The surface that this nanobody covered was mostly helical, with an uncharged patch in the middle and acidic and basic side chains around it. It belonged to a DUF7344 domain-containing protein from the Haloferacaceae, and the binder reached it mainly through CDR2 and CDR3, with a little help from the framework.

The target had this sequence: MIIMTDPDRHWSEMDSHGNEVSLDVTFDLLRSRRRRYILRYLTHHSDTIELQELADQLVACEETPLDDRERLVTSLYHVHLPKLADSGVVTFYPEQRLVEPEATADALLPYLALAANDDVQTDEFSPGCESGVG

The nanobody started out as: QVQLQESGGGLVQPGGSLRLSCAASGFTFDNYAMYWVRQAPEKGLEWVSTIYGRRGSTYYKESVKGRFTVSRDNAKNTLYLQMNSLKPEDAAQYYCATRDDNSDFFEIFYRGQGTQVTVSS

Folding the sequences together gives this model.
């Protein structure tokens, strides 16, 4: 039996308090380009945001066709905000349709920054969208 | 292979109770949001309730709040729906469901065969 050395030891310089979001959870959250933009927007504003306001930002950012706006809003309500909340990085208030970032979301910031150039350079998002350049 | 099998349906009088179960296999149950959806004759699928795996947050269609309770036992890979104060409007085929984790849209991708709930006086 071969005992494998942990190749992720180099990540030990990350804030140890970031252990509240495991690496597997981090990549699961960040595999969605939509969730990456949601997190960038919420962490930049550090404020409680209405779901409708967040949806308007995403419509502009993703250049969502008007026919698909309702699908985007439905996906925020049923998929993305609950998933982020279940991981502890946001608080979602489904009855009030409000969302706010949690401090644990800060553990994701290095990964969001690294991904920002790729997100801007693809045809899927407009250059004016919040990319972490600012 | 995702496999979902619902059970616990039956005939009940108005005001009665039923507990539905769903046995899940073929995926890492703990990581997935699970859904109850229902379909009455000649109607489309209707979302009823959602439960998330890590923190167990629950969400309900407004018309069932206070009467239905969704729960999960991650050790047994089982989803439950406790239905109290049943009304004729609740009669439907009930499905346990989950989504493709890769989809950014709210679309039910996997569901079982369903279990029938009938409410009659």
């Amino acid at each position: 039996m071969i005992i494998m050395t942990d190749p992720d030891r180099h990540w030990s310089e990350m804030d140890s308090h970031g252990n509240e979001v495991s690496l597997d959870v981090t990549f699961d959250l960040l595999r969605s380009r939509r969730r990456r933009y949601i997190l960038r927007y919420l962490t930049h504003h550090s404020d409680t945001i209405e779901l409708q306001e967040l949806a308007d930002q995403l419509v502009a950012c993703e250049e969502t066709p008007l026919d698909d706006r309702e699908r985007l809003v439905t996906s925020l309500y049923h998929v993305h905000l609950p998933k982020l909340a279940d991981s502890g990085v946001v608080t979602f208030y489904p009855e009030q349709r409000l969302v706010e970032p949690e401090a644990t979301a800060d553990a994701l910031l290095p990964y969001l920054a690294l991904a920002a150039n790729d997100d801007v350079q693809t045809d899927e998002f407009s250059p004016g969208c919040e990319s972490g350049v600012g | 292979q995702v496999q979902l099998q619902e059970s616990g349906g039956g005939l009940v009088q108005p005001g009665g109770s039923l507990r539905l179960s769903c046995a899940a296999s073929g995926f890492t149950f703990d990581n997935y949001a699970m859904y109850w959806v229902r379909q009455a004759p000649e109607k489309g699928l209707e979302w009823v309730s959602t439960i998330y795996g890590r923190r167990g947050s629950t969400y309900y269609k407004e018309s069932v709040k206070g009467r239905f309770t969704v729960s999960r036992d991650n050790a047994k890979n089982t989803l439950y729906l406790q239905m109290n104060s049943l009304k004729p409007e609740d009669a439907a085929q009930y499905y346990c469901a989950t989504r493709d984790d890769n989809s950014d849209f709210f679309e039910i991708f996997y569901r079982g065969q369903g279990t029938q709930v009938t409410v009659s006086s």

Nobody measured binding here; every structure and every effect came from a model that predicts structures. Residues are numbered sequentially along each chain, not by an antibody scheme.

At the outset, CDR2 lay over the target's P82, K83 and D86, while CDR3 stretched from the target's R31 and R34 across to its R71, H78 and V79. Each variant was made from, and compared with, the best design so far, which I'll call the parent sequence.

We began in CDR2 with R54->Y. The arginine's contact had been a backbone hydrogen bond to the target's D86. This variant outperformed the starting design in silico and became the parent sequence. The tyrosine kept that bond, rested against target V25 and hydrogen-bonded to target D28. Nearby, the binder's G56 gained a backbone bond to D86, while its R55 lost a bond to that residue's main chain. Covering a nonpolar valine with a ring was a plausible source of the gain.

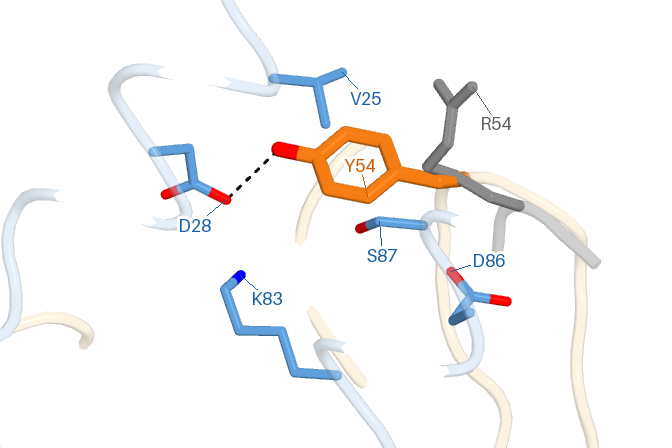
R54->Y, with the old side chain in gray, the new one in orange, and target residues V25, D28, K83, D86 and S87 in blue. These views use one predicted model apiece and draw its polar contacts as dashes; the discussion ignores those that don't recur across predictions.

In CDR3, F105->D replaced a phenylalanine that had leaned on the target's R34 and R71. Computed binding went up, and the substitution was carried forward. The aspartate formed a salt bridge with R34 and stayed against R71, although the binder's E107 lost its own bridge to R71. A carboxylate probably suited a site flanked by arginines better than a neutral ring did.

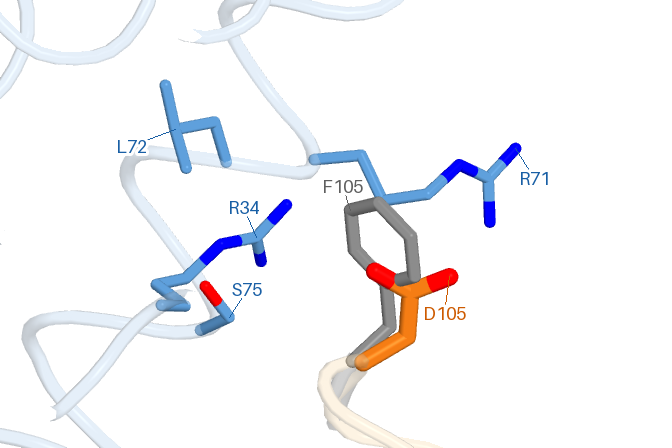
F105->D beside the target's R34, R71, L72 and S75.

Y54->F removed the hydroxyl from the tyrosine that touched target V25 and bonded to D28 and D86. The change was predicted to be harmless but no help, so the parent sequence kept tyrosine. Phenylalanine lost the D28 bond, retained the backbone bond to D86 and lay against V25, D86 and S87, while binder Y52 gained a bond to the main chain of target V79. This suggested that the ring mattered more than its hydroxyl.

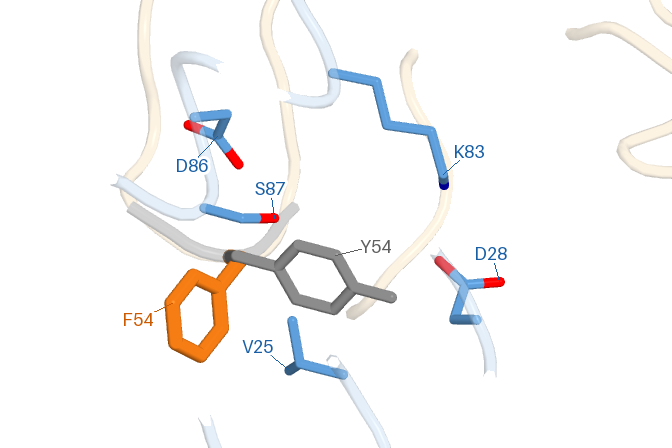
Y54->F among target residues V25, D28, K83, D86 and S87.

Over in CDR1, N31->W put a tryptophan where the asparagine had made no lasting contact with the target. The variant was predicted to bind more weakly and was set aside. Yet the tryptophan reached the target's D28 and R31 and made a backbone hydrogen bond to its K83, and binder E107 regained its bridge to target R71. These added contacts did not explain the decline.

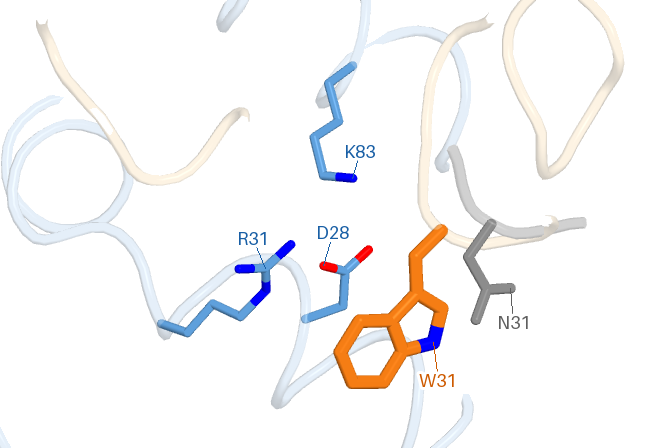
N31->W with the target's D28, R31 and K83.

R99->F changed a CDR3 arginine that had rested on target V79. Computed binding fell steeply, and arginine stayed. The phenylalanine still met V79, but contacts changed elsewhere: the binder's S57 and Y59 came off target D86 and P82, respectively, while its D101 and E107 found salt bridges with target R35 and R34. Perhaps the arginine had helped to organize the binding loops, since its direct contact could hardly account for so large an effect.

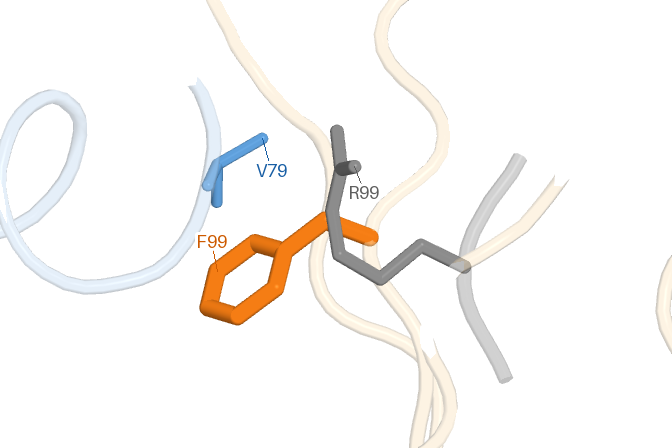
R99->F next to target residue V79.

Back in CDR2, Y52->L replaced a tyrosine that sat against the target's P82, K83 and D86 and hydrogen-bonded to the main chain of its H78. This variant outperformed the parent sequence in silico by a wide margin and took its place. Leucine touched P82, K83 and D86 as well, and gave up the hydrogen bond. No new contact accounted for the gain, though a smaller, uncharged side chain may simply have fitted more easily against this helix.

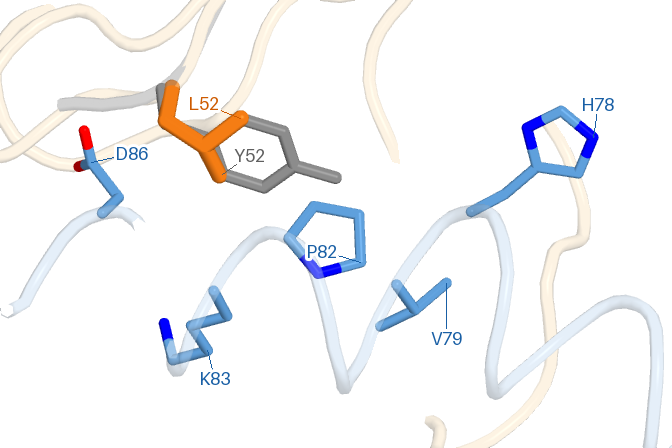
Y52->L against the target's H78, V79, P82, K83 and D86.

D104->G took the side chain off a CDR3 aspartate that hydrogen-bonded to target S32 and nestled against R34 and H80, with backbone bonds to both. The substitution was predicted to be harmful and was not kept. Glycine only grazed S32. The binder's D105 also lost its bridge to R34, and its F106 left target T74 and H78, so the aspartate had probably been anchoring this whole stretch of the loop.

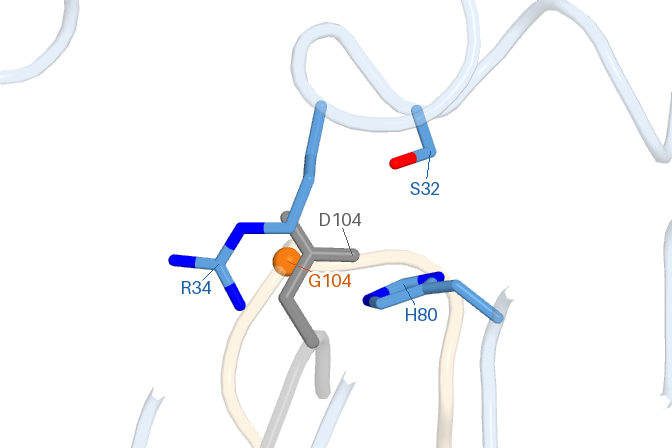
D104->G with target residues S32, R34 and H80.

A little further along, F106->L exchanged the ring that covered the target's T74, H78 and V79 for a branched side chain. The variant underperformed in silico, leaving phenylalanine in place. Leucine settled on target R71 and S75 instead, and the binder's D101 and N102 lost their bonds to target R31. It seemed that the broad ring was needed to cover the original patch and keep CDR3 seated.

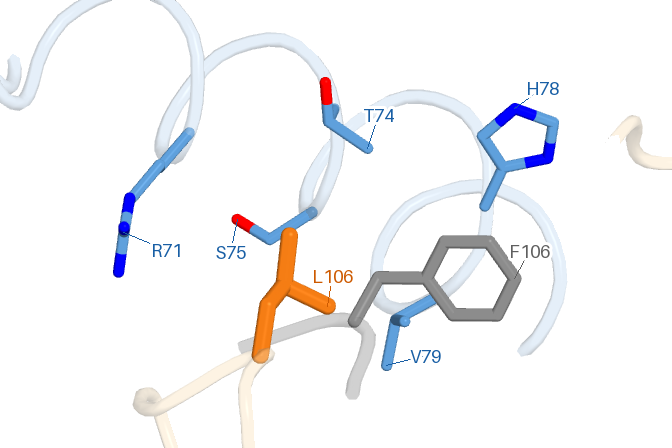
F106->L alongside the target's R71, T74, S75, H78 and V79.

Y59->I altered the CDR2 tyrosine lying across target P82, F92 and P94. Computed binding was essentially unchanged, and so was the parent sequence. Isoleucine reached the same residues, while the framework's W47 and K65 added contacts with target Y77 and E95, respectively. This patch of prolines and phenylalanine apparently accepted either an aromatic or an aliphatic partner.

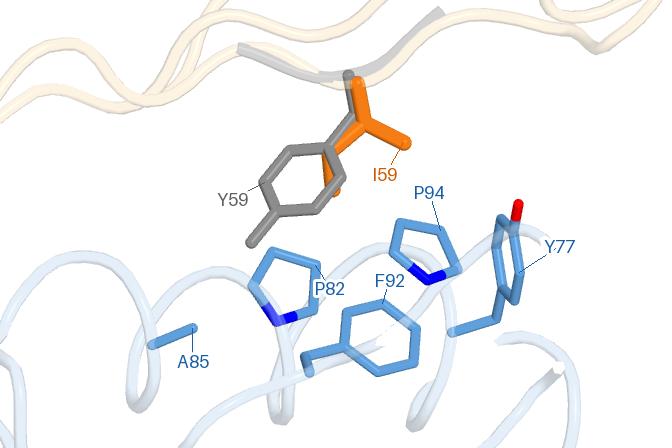
Y59->I near target residues Y77, P82, A85, F92 and P94.

With R55->T, CDR2 gave up an arginine that formed a salt bridge with target E20 and lay against D86, bonding to it through the backbone. Weaker binding was predicted, and the variant was dropped. Threonine made its own hydrogen bond to D86, but the E20 bridge disappeared, as did the backbone bonds to D86 from binder positions 54 through 57. A short, beta-branched residue may have distorted the turn that cradled this aspartate.

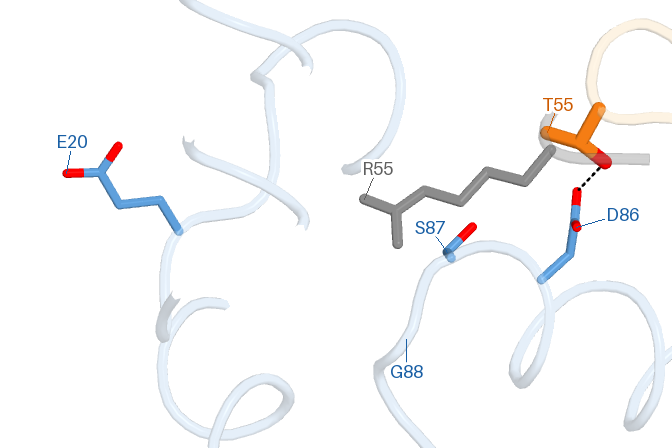
R55->T with the target's E20, D86, S87 and G88.

L52->D put a carboxylate in place of the leucine that touched target P82, K83 and D86. It was predicted to be very harmful, and leucine was retained. The aspartate still met P82 and D86 but lost K83, and its negative charge now sat close to that of D86. Binder Y59 also slipped off target F92, and binder N102 lost its bond to target R31. Repulsion between the acids was the likeliest cause.

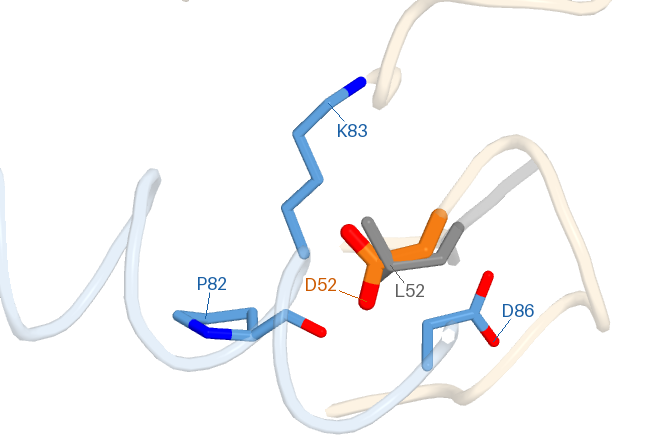
L52->D facing target residues P82, K83 and D86.

S57->R lengthened a CDR2 serine that lay against target D86 and bonded to it through both backbone and side chain. The variant performed about like the parent sequence in silico and was not adopted. Arginine kept the backbone bond, lost the side-chain bond and touched target A85 as well as D86. The serine hydroxyl therefore looked dispensable, or at least replaceable by a little extra contact.

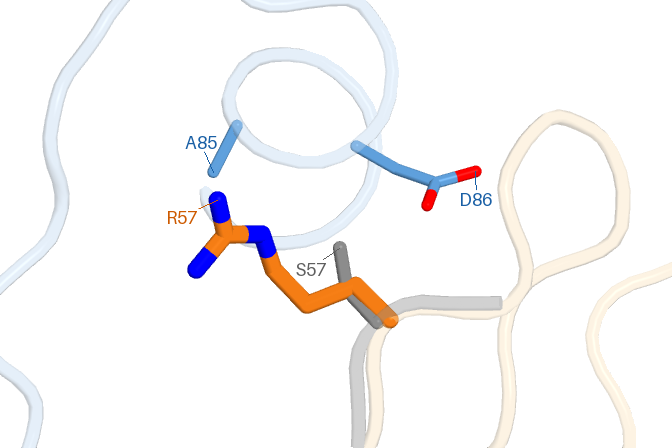
S57->R beside the target's A85 and D86.

In CDR3, D101->Y replaced an aspartate with mixed surroundings: it had a salt bridge and a backbone bond to target R31, but also sat near the like charge of target D28. Computed binding dropped sharply, and the aspartate stayed. The model could not place this variant on the target reliably, so there were no new contacts to interpret. The pairing with R31 may have been worth much more than relief from D28, or the ring may have been too bulky.

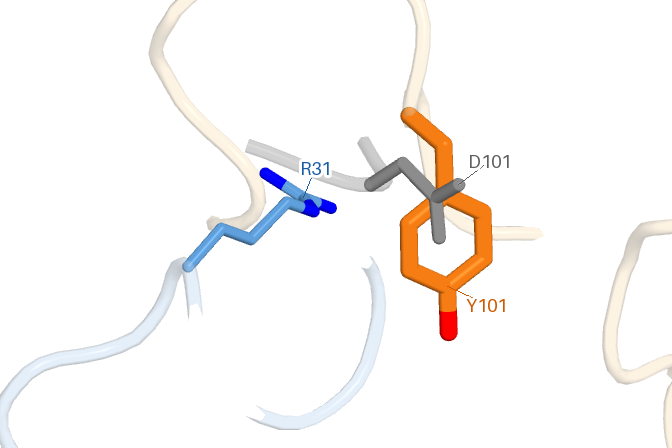
D101->Y near target R31, with the variant laid onto the pose of the parent sequence.

D104->H brought an imidazole ring to the position where aspartate engaged the target's S32, R34 and H80. This variant underperformed badly in silico and was discarded. The binder shifted on the target, and histidine found no stable partner. Binder D101 lost its backbone bond to target R31, D105 its bridge to target R34, and F106 its contact with target T74. As with glycine, the loop seemed to loosen without a small acidic side chain here.

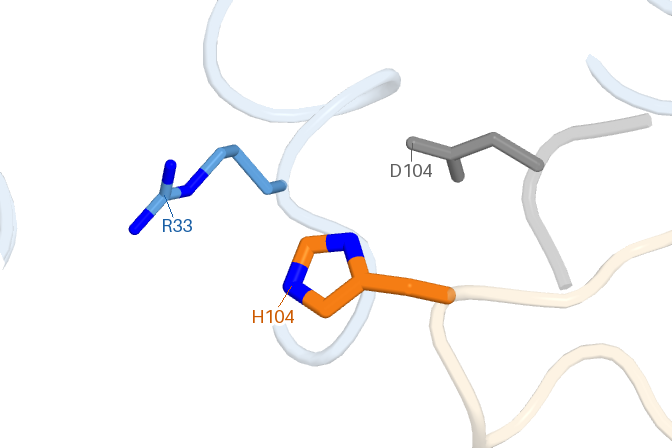
D104->H near target R33, with the old binder laid onto the new pose.

L52->N swapped the leucine on target P82, K83 and D86 for an amide of similar size. Predicted binding hardly moved, and the parent sequence kept leucine. Asparagine touched P82 and D86, though no longer K83. Set beside tyrosine and aspartate, this suggested that modest size and the absence of negative charge mattered more at this position than hydrophobicity.

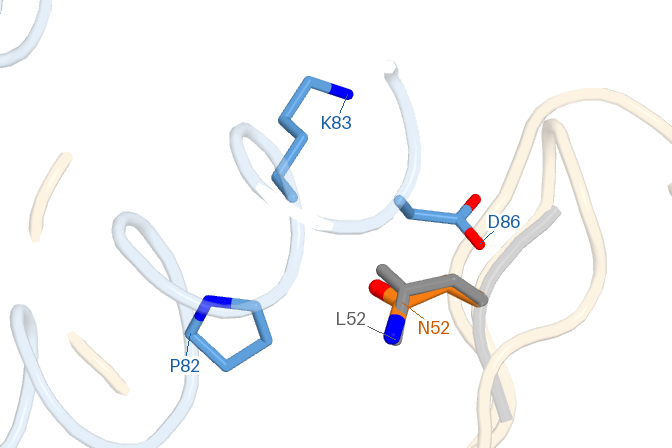
L52->N with the target's P82, K83 and D86.

N102->E placed an acid where a CDR3 asparagine had hydrogen-bonded to target R31. The substitution was predicted to be neutral and was not carried forward. Glutamate only brushed R31, forming no salt bridge despite the opposite charges. The original hydrogen bond had probably contributed little.

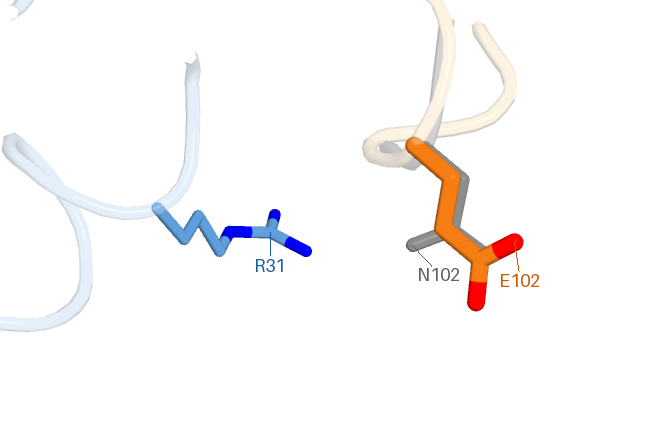
N102->E next to target residue R31.

The best design overall was therefore Y52->L/R54->Y/F105->D. It had a confidently modelled interface and was predicted to bind far more tightly than the starting nanobody.

Its sequence was: QVQLQESGGGLVQPGGSLRLSCAASGFTFDNYAMYWVRQAPEKGLEWVSTILGYRGSTYYKESVKGRFTVSRDNAKNTLYLQMNSLKPEDAAQYYCATRDDNSDDFEIFYRGQGTQVTVSS

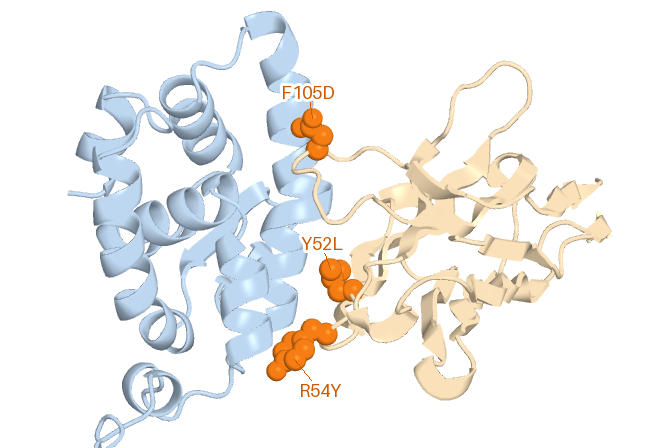
The whole final complex, with the target in pale blue, the binder in pale orange and the side chains of Y52->L/R54->Y/F105->D as orange spheres.

So what did this target want from a binder? In CDR2, the predictions favored a turn at positions 54 through 57 whose backbone held the target's D86, with an aromatic ring at 54 over target V25 and an arginine at 55 reaching target E20. They favored a compact, uncharged residue at binder position 52, either leucine or asparagine, and accepted tyrosine or isoleucine at 59. In CDR3, they favored aspartates at 101, 104 and 105 facing the basic region around target R31 and R34, a phenylalanine at 106 on target T74, H78 and V79, and arginine over phenylalanine at 99. Binder positions 57 and 102 tolerated the substitutions tried.

The things to avoid in the binder, by these predictions, were an acid or a large ring at 52, threonine at 55, tryptophan at 31, leucine at 106 and any loss of those CDR3 aspartates. Matching size and charge to the site while preserving the loops' contacts appeared to count for more than simply adding new ones.